# Nanobody swaps against a phage Holliday junction resolvase

The surface this nanobody covers on a phage Holliday junction resolvase, from Bacillales incertae sedis, is mostly helical. It mixes charged side chains with an exposed tryptophan and extends into a neighbouring loop. Every structure and binding effect described here is computed, and none is measured.

Target sequence: MKTFAGTIRFFVEGVPVPKARPRVVRRPNGSAYAYTPKRTREWEELIAWVARQKIEKPFEGPVRMELTFFLPRPKNGKSPFPVHRFDADNLGKSAIDALNGVAVVDDGQIVELIIRKRYGDPAGVKIEIEAL

Starting nanobody: QVKLQESGGGLVQPGGSLRLSCASSVPLSSLNANGWYRQAPGKQRELVAGILSSGYIIYADSVKGRFTISRDDAKNTVFLQMNSLTTEDTAVYYCNAFIYRRGRAYDYWGQGTQVTVSS

Computed backbone of the complex, before any changes:
Amino acid sequence: MKTFAGTIRFFVEGVPVPKARPRVVRRPNGSAYAYTPKRTREWEELIAWVARQKIEKPFEGPVRMELTFFLPRPKNGKSPFPVHRFDADNLGKSAIDALNGVAVVDDGQIVELIIRKRYGDPAGVKIEIEAL
Amino acid sequence: QVKLQESGGGLVQPGGSLRLSCASSVPLSSLNANGWYRQAPGKQRELVAGILSSGYIIYADSVKGRFTISRDDAKNTVFLQMNSLTTEDTAVYYCNAFIYRRGRAYDYWGQGTQVTVSS
Repeated sequence: MKTFAGTIRFFVEGVPVPKARPRVVRRPNGSAYAYTPKRTREWEELIAWVARQKIEKPFEGPVRMELTFFLPRPKNGKSPFPVHRFDADNLGKSAIDALNGVAVVDDGQIVELIIRKRYGDPAGVKIEIEAL
Repeated sequence: QVKLQESGGGLVQPGGSLRLSCASSVPLSSLNANGWYRQAPGKQRELVAGILSSGYIIYADSVKGRFTISRDDAKNTVFLQMNSLTTEDTAVYYCNAFIYRRGRAYDYWGQGTQVTVSS
């Protein structure tokens, strides 16, 4: 059973990592290849693995997705919102890439997307997916 | 194709210990995660413990402090040390390998090994 009323909710604990640009490495012969930085790869693997525990089969139709990222508050941080740390879209892109092929068959199925940044303890991402 | 072989299950009295092993047909470094799951009669399969390729470990709350997952990359084997067993631990235990590549997830399962905790 996917959800109560067609919604799946779960939390992935860990300090969120935004999608980083792939690094380009030159070989001695002048050719190049790209790779994903280790921190981004590890965060995405964790999301995918946790999502697999909660979702036996990917959603196949249109979905609404909500992602709430809880970031650690800096020692002297006084702002109510984390306005100077990580772009919400880059945080969302990393999580969506991790959920592609796990929570949804294709991320094109996401017809409504809400991304929130907040301070929170523990740090992590709350993921909500609702079949429409 | 990843093939997984569990061993080490059996009958044990409450308070006892068992060590489960899972041999992998491929290097563990080629997998994104390995896990132990269990399924008791009439219940859904649940995660017991998991270990990511990064070394990050997750335990179910019900087994924290009693169970330890580990891996031996040289032997391509994942272990589950189960201590202080109770009757609630009775289940078929399955080894899992998880591969995530380019937005596609693959799970591979062993055939399972029975653990029975009974007086």

Residues are numbered sequentially along each chain, without an antibody numbering scheme. Swaps are always in the nanobody, and each mutant is compared with the parent sequence, the best design up to that point.

## Y100G and G103L

Q: In CDR3, Tyr100 packs against the target's Ala48, Ala98 and Val102 and hydrogen-bonds to its backbone, while Gly103 grazes its loop. What do Y100G and G103L do?

A: Predicted affinity decreases, and the parent sequence stays. No reliable pose emerges. Losing the tyrosine or crowding the loop with leucine could be responsible.

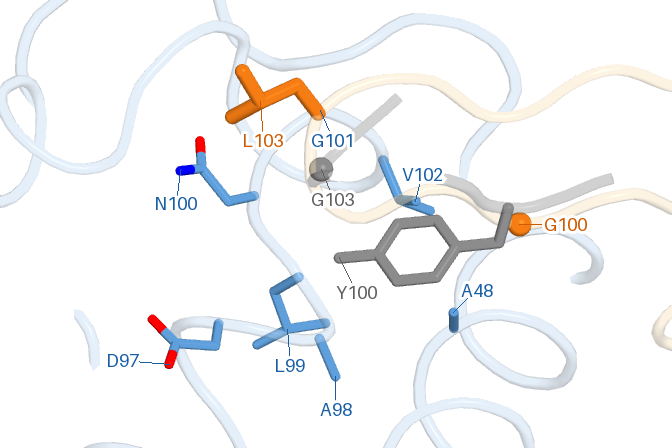
Y100G and G103L near target Ala48, Asp97, Ala98 and Asn100, with old side chains gray, new ones orange and target residues blue. Throughout, dashed lines are the polar contacts of just the one model drawn; a bond that most other predictions lack is treated as absent in the text.

## S53R and G103R

Q: Ser53 in CDR2 brushes the target's Glu45, and Gly103 its Asn100 and Gly101. How do S53R and G103R fare?

A: The mutant is expected to be a stronger binder and becomes the parent sequence. Arg53 forms a salt bridge with target Glu45, despite the like charge of target Arg41 nearby. Arg103 pairs with target Asp97 and packs on Asn100. Matching these acids probably helps, though neither swap is tested alone.

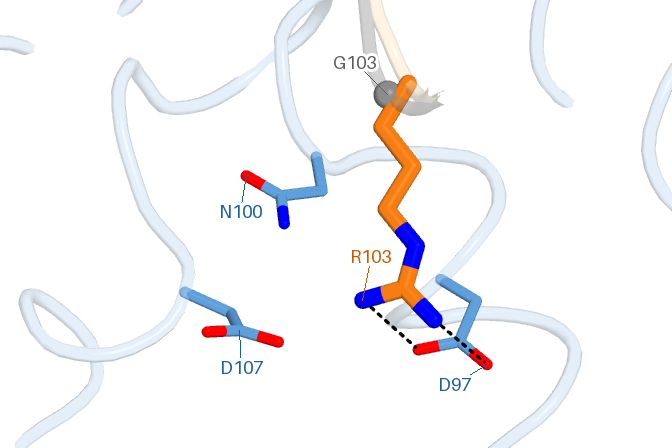
G103R beside target Asp97, Asn100 and Asp107.

## I58D

Q: Ile58 in CDR2 rests against the target's Trp49. What follows from I58D?

A: The modelled interaction gets stronger, and the swap is kept. Asp58 hydrogen-bonds to Trp49, presumably through the indole NH. That bond seems to outweigh both the lost packing and the contacts the nanobody's Tyr100 gives up.

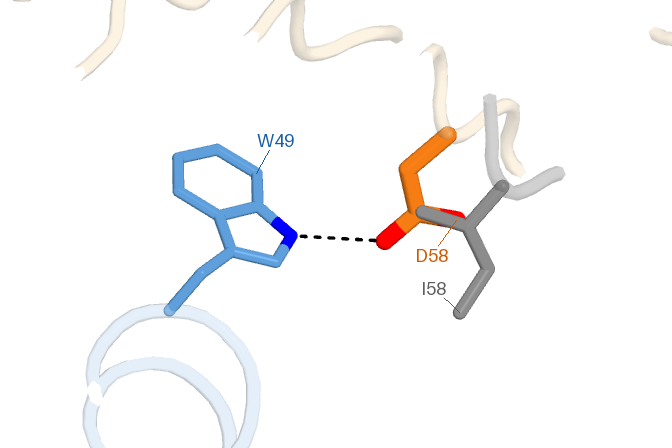
I58D beside target Trp49.

## D107E

Q: The nanobody's Asp107, in CDR3, forms a salt bridge with target Arg52. Does D107E matter?

A: Predicted affinity is essentially unchanged, so the parent sequence stands. Glutamate keeps the bridge and adds packing on Arg52. Either acid apparently reaches well enough.

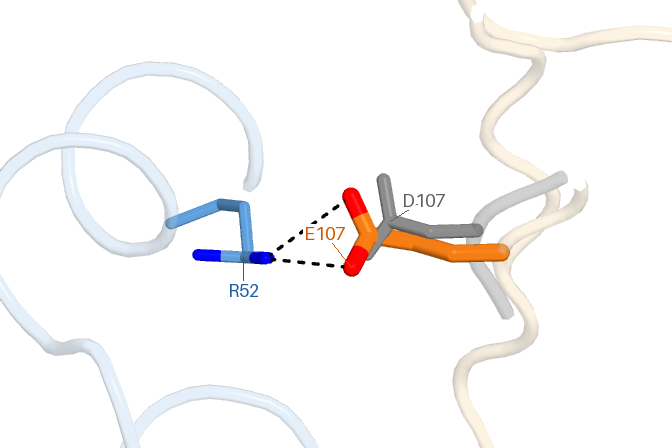
D107E beside target Arg52.

## G50S, R53K and R104Y

Q: Gly50 in CDR2 skims target Trp49, Arg53 pairs with target Glu45, and Arg104 in CDR3 skims the target's loop. What about G50S, R53K and R104Y?

A: The mutant underperforms in silico and is dropped. Ser50 packs on Trp49, Lys53 loses the salt bridge, and Tyr104 makes little contact. The nanobody's Asp58 also loses its hydrogen bond. The missing polar contacts may explain the decline, but no single swap can be blamed.

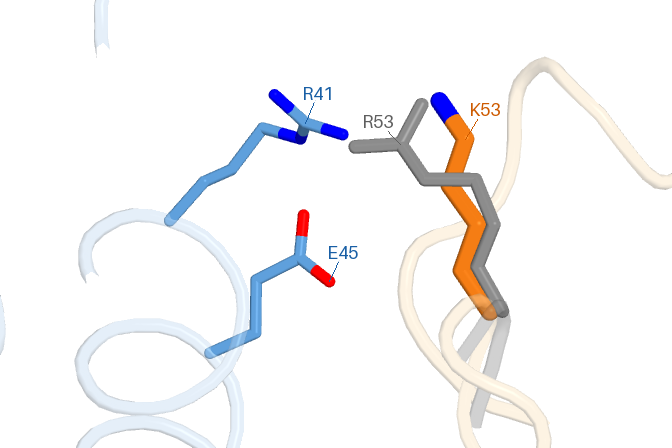
R53K near target Arg41 and Glu45.

## F98L and R104K

Q: Phe98 in CDR3 lies against target Ala48 and Arg52, while Arg104 hardly reaches the target. What is the effect of F98L and R104K?

A: The modelled interaction holds steady, and neither swap is adopted. Leu98 packs on target Trp49 and Arg52, and Lys104 has no lasting contact. An aromatic ring seems dispensable at 98.

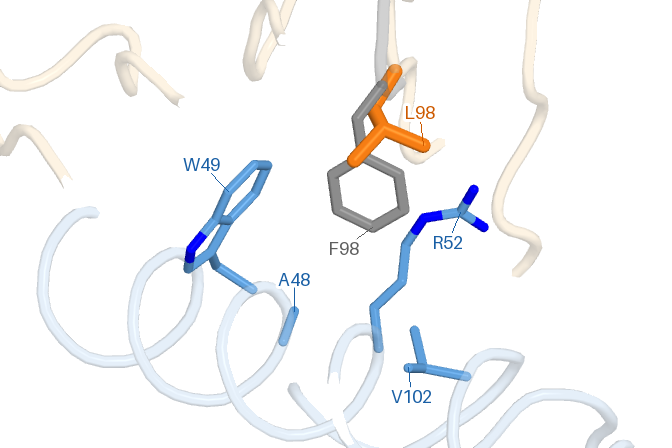
F98L among target Ala48, Trp49 and Arg52.

## L52Y and R103N

Q: Leu52 in CDR2 packs on target Leu46 and Trp49. Arg103 now touches target Asn100 and pairs with target Asp107. How do L52Y and R103N compare?

A: Predicted affinity decreases sharply, leaving the parent sequence in place. The mutant has no trustworthy pose. Tyrosine may be too large for the leucine's site, although the loss of arginine cannot be separated from it.

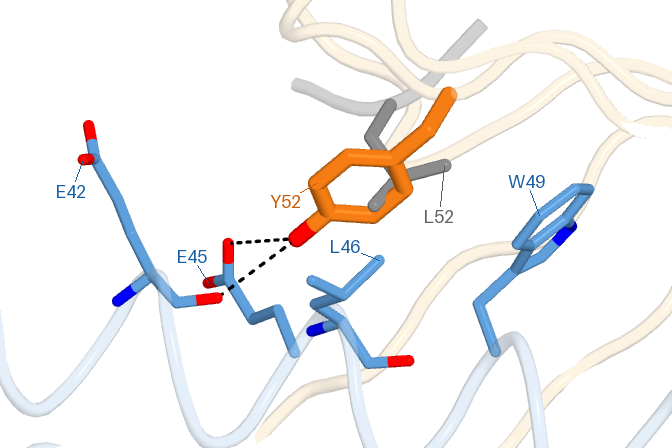
L52Y near target Glu42, Glu45, Leu46 and Trp49.

## F98T and Y100D

Q: Phe98 touches target Ala48 and Arg52. Tyr100 packs on target Ala98 and Val102 and bonds to the backbone of target Asp97 and Asn100. What happens with F98T and Y100D?

A: The mutant performs about equally in silico and is not kept. Thr98 still packs on Arg52, Asp100 makes only glancing contacts, and the nanobody's Tyr37 loses its bond to target Gln53. The contacts do not explain why so much can go at so little cost.

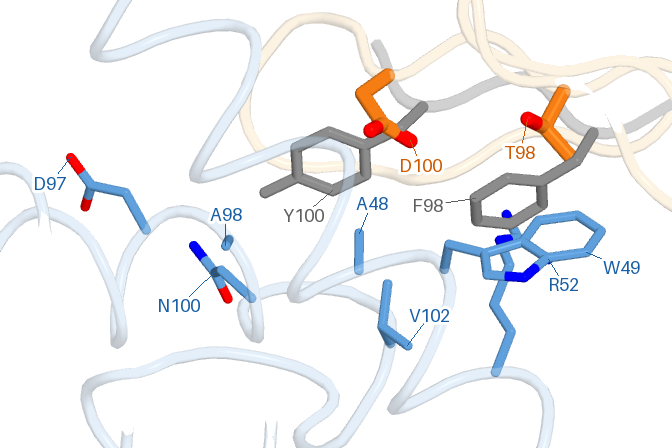
Y100D and F98T near target Ala48, Arg52, Asp97 and Ala98.

## G50N, R104K and D107G

Q: Gly50 and Arg104 touch the target lightly, and the nanobody's Asp107 pairs with target Arg52. What do G50N, R104K and D107G bring?

A: They are predicted to impair binding severely and are discarded. No dependable pose is found. Since R104K was tolerated earlier, crowding at 50 or the missing acid at 107 is the likelier cause.

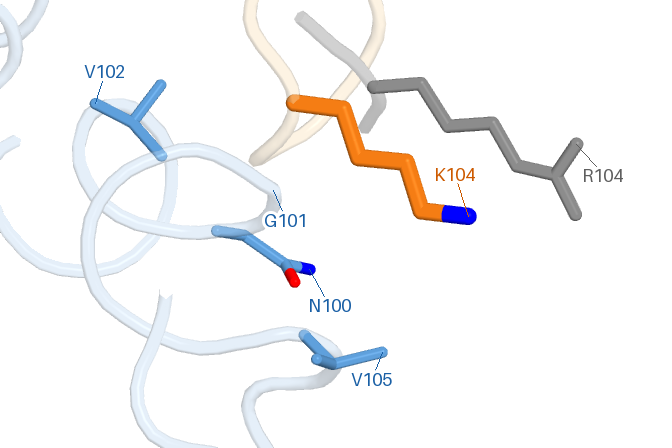
R104K, with the mutant laid onto the earlier design's pose, near target Asn100, Gly101 and Val102.

## N32S

Q: Asn32 in CDR1 hydrogen-bonds to target Glu45. What does N32S change?

A: Predicted affinity increases, giving a new parent sequence. Ser32 keeps the bond and also packs on Glu45, while the nanobody's Arg53, Tyr100 and Arg103 gain packing. The shorter side chain may let the surfaces settle closer.

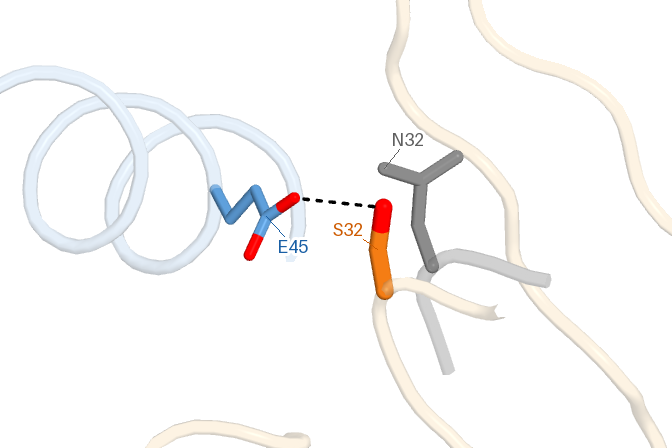
N32S beside target Glu45.

## S54G

Q: Ser54 in CDR2 sits against target Glu42. How does S54G fare?

A: Predicted binding stays level, and serine remains. Glycine scarcely reaches Glu42, suggesting that this contact contributes little.

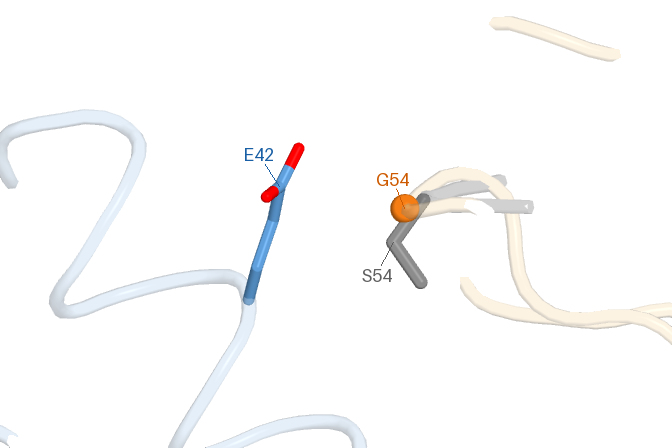
S54G beside target Glu42.

## L52D

Q: Leu52 covers target Leu46 and Trp49. What is the result of L52D?

A: The modelled interaction gets weaker, so leucine stays. Asp52 only grazes those residues, and the nanobody's Leu47 and Asp58 lose their contacts with Trp49. A charge probably suits this hydrophobic patch poorly, especially with target Glu42 close by.

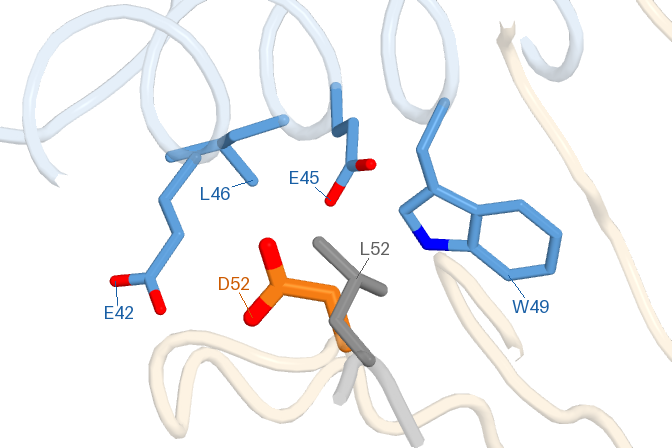
L52D near target Glu42, Glu45, Leu46 and Trp49.

## R53K, Y56R and A105P

Q: Arg53 contacts target Arg41 and Glu45, Tyr56 in CDR2 packs on target Leu46, and Ala105 in CDR3 brushes the target's loop. What comes of R53K, Y56R and A105P?

A: Expected binding is much the same, and the parent sequence is retained. Lys53 loses the salt bridge. Arg56 keeps the Leu46 contact and bonds to the backbone of target Glu13, while Pro105 packs on target Gly101 and Val102. Gains and losses may cancel.

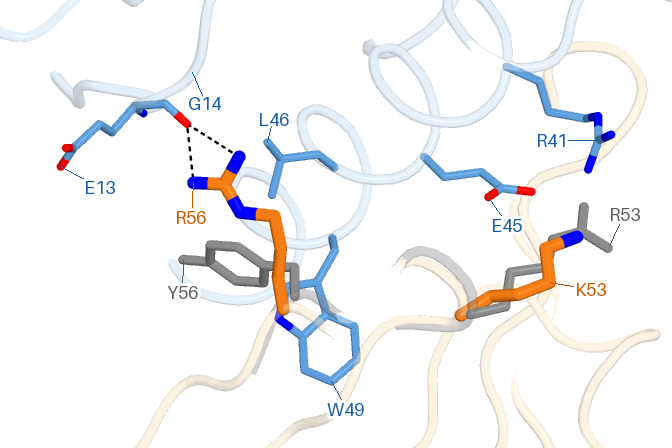
R53K and Y56R near target Glu13, Arg41, Glu45 and Leu46.

## Y100H, A105M and D107E

Q: Tyr100 packs on target Glu45, Ala48 and Ala98 and bonds to the backbone of Asp97 and Ala98. Ala105 skims target Val102, and the nanobody's Asp107 pairs with target Arg52. What do Y100H, A105M and D107E do?

A: This mutant outperforms the parent sequence in silico and replaces it. His100 packs on both alanines and bonds to the backbone of target Ala98 and Asn100. Met105 packs on Val102, and Glu107 keeps the bridge. D107E alone was neutral earlier, so histidine, methionine or both probably supply the gain.

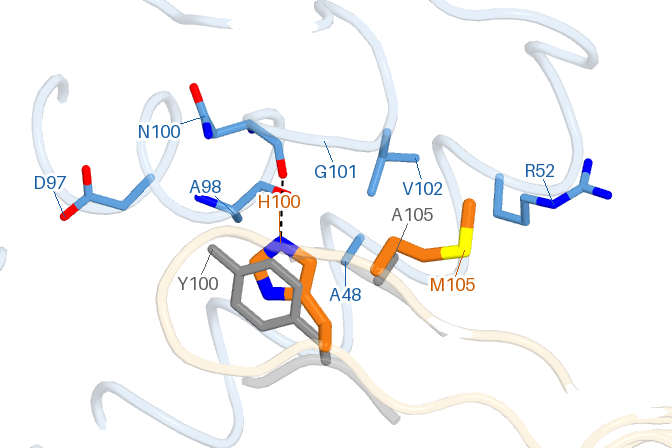
Y100H and A105M near target Ala48, Ala98, Asn100 and Val102.

## R103G

Q: Arg103 forms salt bridges with target Asp97 and Asp107 and contacts target Asn100. What follows from R103G?

A: Predicted affinity hardly moves, and arginine stays. The bridges vanish, while the nanobody's Met105 gains packing on target Arg52. That may compensate, or the bridges may be worth little in competition with water.

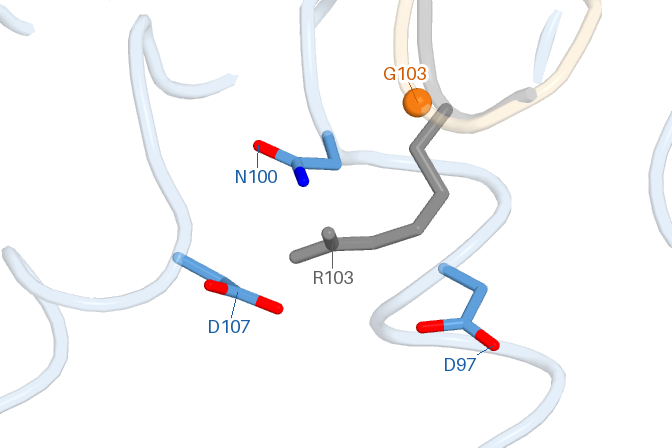
R103G beside target Asp97, Asn100 and Asp107.

## R101K, R102N and R103K

Q: In CDR3, Arg101 and Arg102 have no lasting target contact, while Arg103 pairs with the target's aspartates. How do R101K, R102N and R103K fare?

A: The modelled interaction is comparable, and nothing is carried forward. Lys101 and Asn102 remain unengaged. Lys103 reproduces the arginine's contacts, though near the like charge of target Lys93. This stretch appears tolerant.

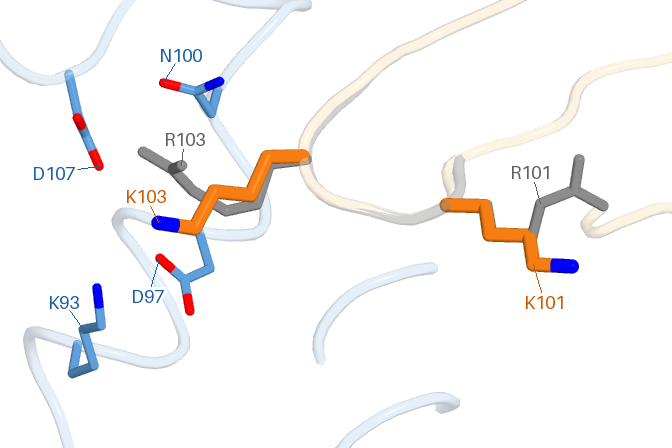
R103K and R101K, with target Lys93, Asp97, Asn100 and Asp107.

## S32I and S54K

Q: Ser32 hydrogen-bonds to target Glu45, and Ser54 touches target Glu42. What happens with S32I and S54K?

A: The mutant is expected to be a much weaker binder and is rejected. Ile32 packs on Glu45 but cannot bond through its side chain, and Lys54 touches Glu42 without a salt bridge. The nanobody's Asp58 loses its bond too. Added bulk at either site may shift the fit.

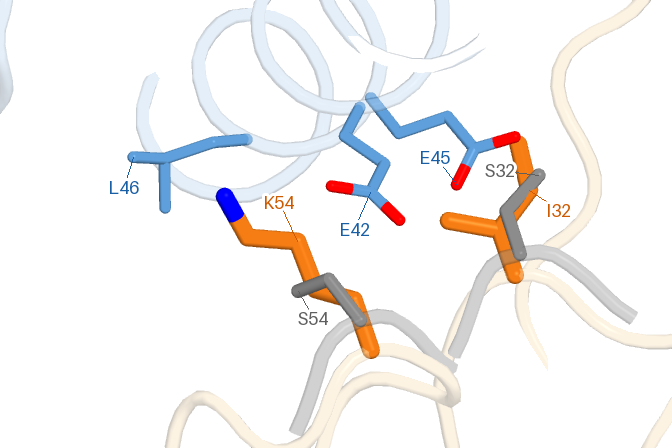
S54K and S32I near target Glu42, Glu45 and Leu46.

## G35L and Y56V

Q: Gly35 in CDR1 lies just in reach of target Trp49, and Tyr56 packs on target Leu46. What is the effect of G35L and Y56V?

A: Predicted affinity decreases steeply, and the parent sequence stands. Leu35 packs on Trp49, but the nanobody's Ala33 and Asp58 lose contact with it, and Val56 falls away from the target. Leucine may displace the tryptophan, valine may be too short, or both.

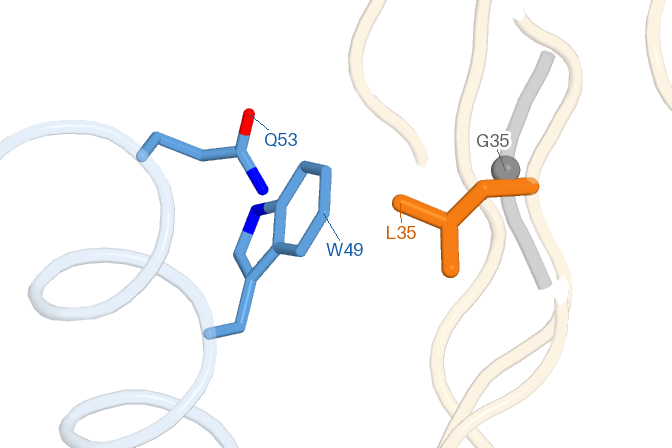
G35L near target Trp49 and Gln53.

## The resulting design

The best design carries N32S, S53R, I58D, Y100H, G103R, A105M and D107E. It is expected to be a far stronger binder than the starting nanobody, and its interface is modelled with confidence.

Final sequence: QVKLQESGGGLVQPGGSLRLSCASSVPLSSLSANGWYRQAPGKQRELVAGILRSGYIDYADSVKGRFTISRDDAKNTVFLQMNSLTTEDTAVYYCNAFIHRRRRMYEYWGQGTQVTVSS

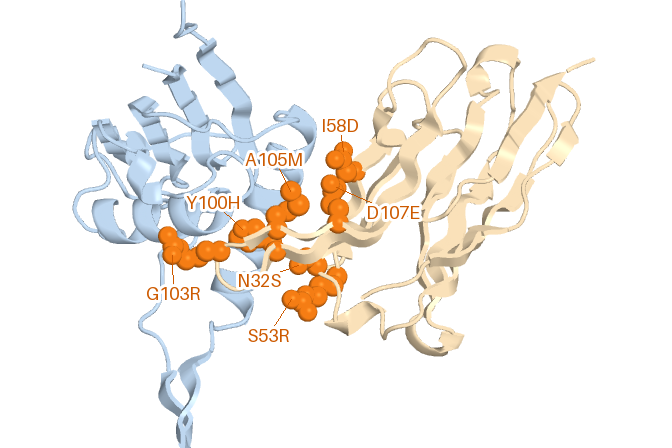
The whole final complex, with the target pale blue, the nanobody pale orange and side chains that differ from the start as orange spheres.

## What the predictions favor

The interface centres on target Trp49. The predictions favor hydrophobic packing around it from the nanobody's Ala33, Leu47 and Leu52, plus a hydrogen-bond acceptor at 58. Target Glu45 suits a small polar residue at 32, with Arg53 as a salt-bridge partner. Target Leu46 is reached by a long side chain at 56, and target Arg52 pairs with either acid at 107.

In CDR3, His100 and Met105 together suit the surface around target Ala48, Ala98 and Val102, while positions 98 and 101 to 103 accept some variation.

The clearest thing to avoid is an acid at 52. Mutants that enlarge nanobody positions 35, 50 or 52, add bulk at 32 and 54, shorten 56 or remove the acid at 107 also have lower predicted affinity, though each of those swaps comes with others.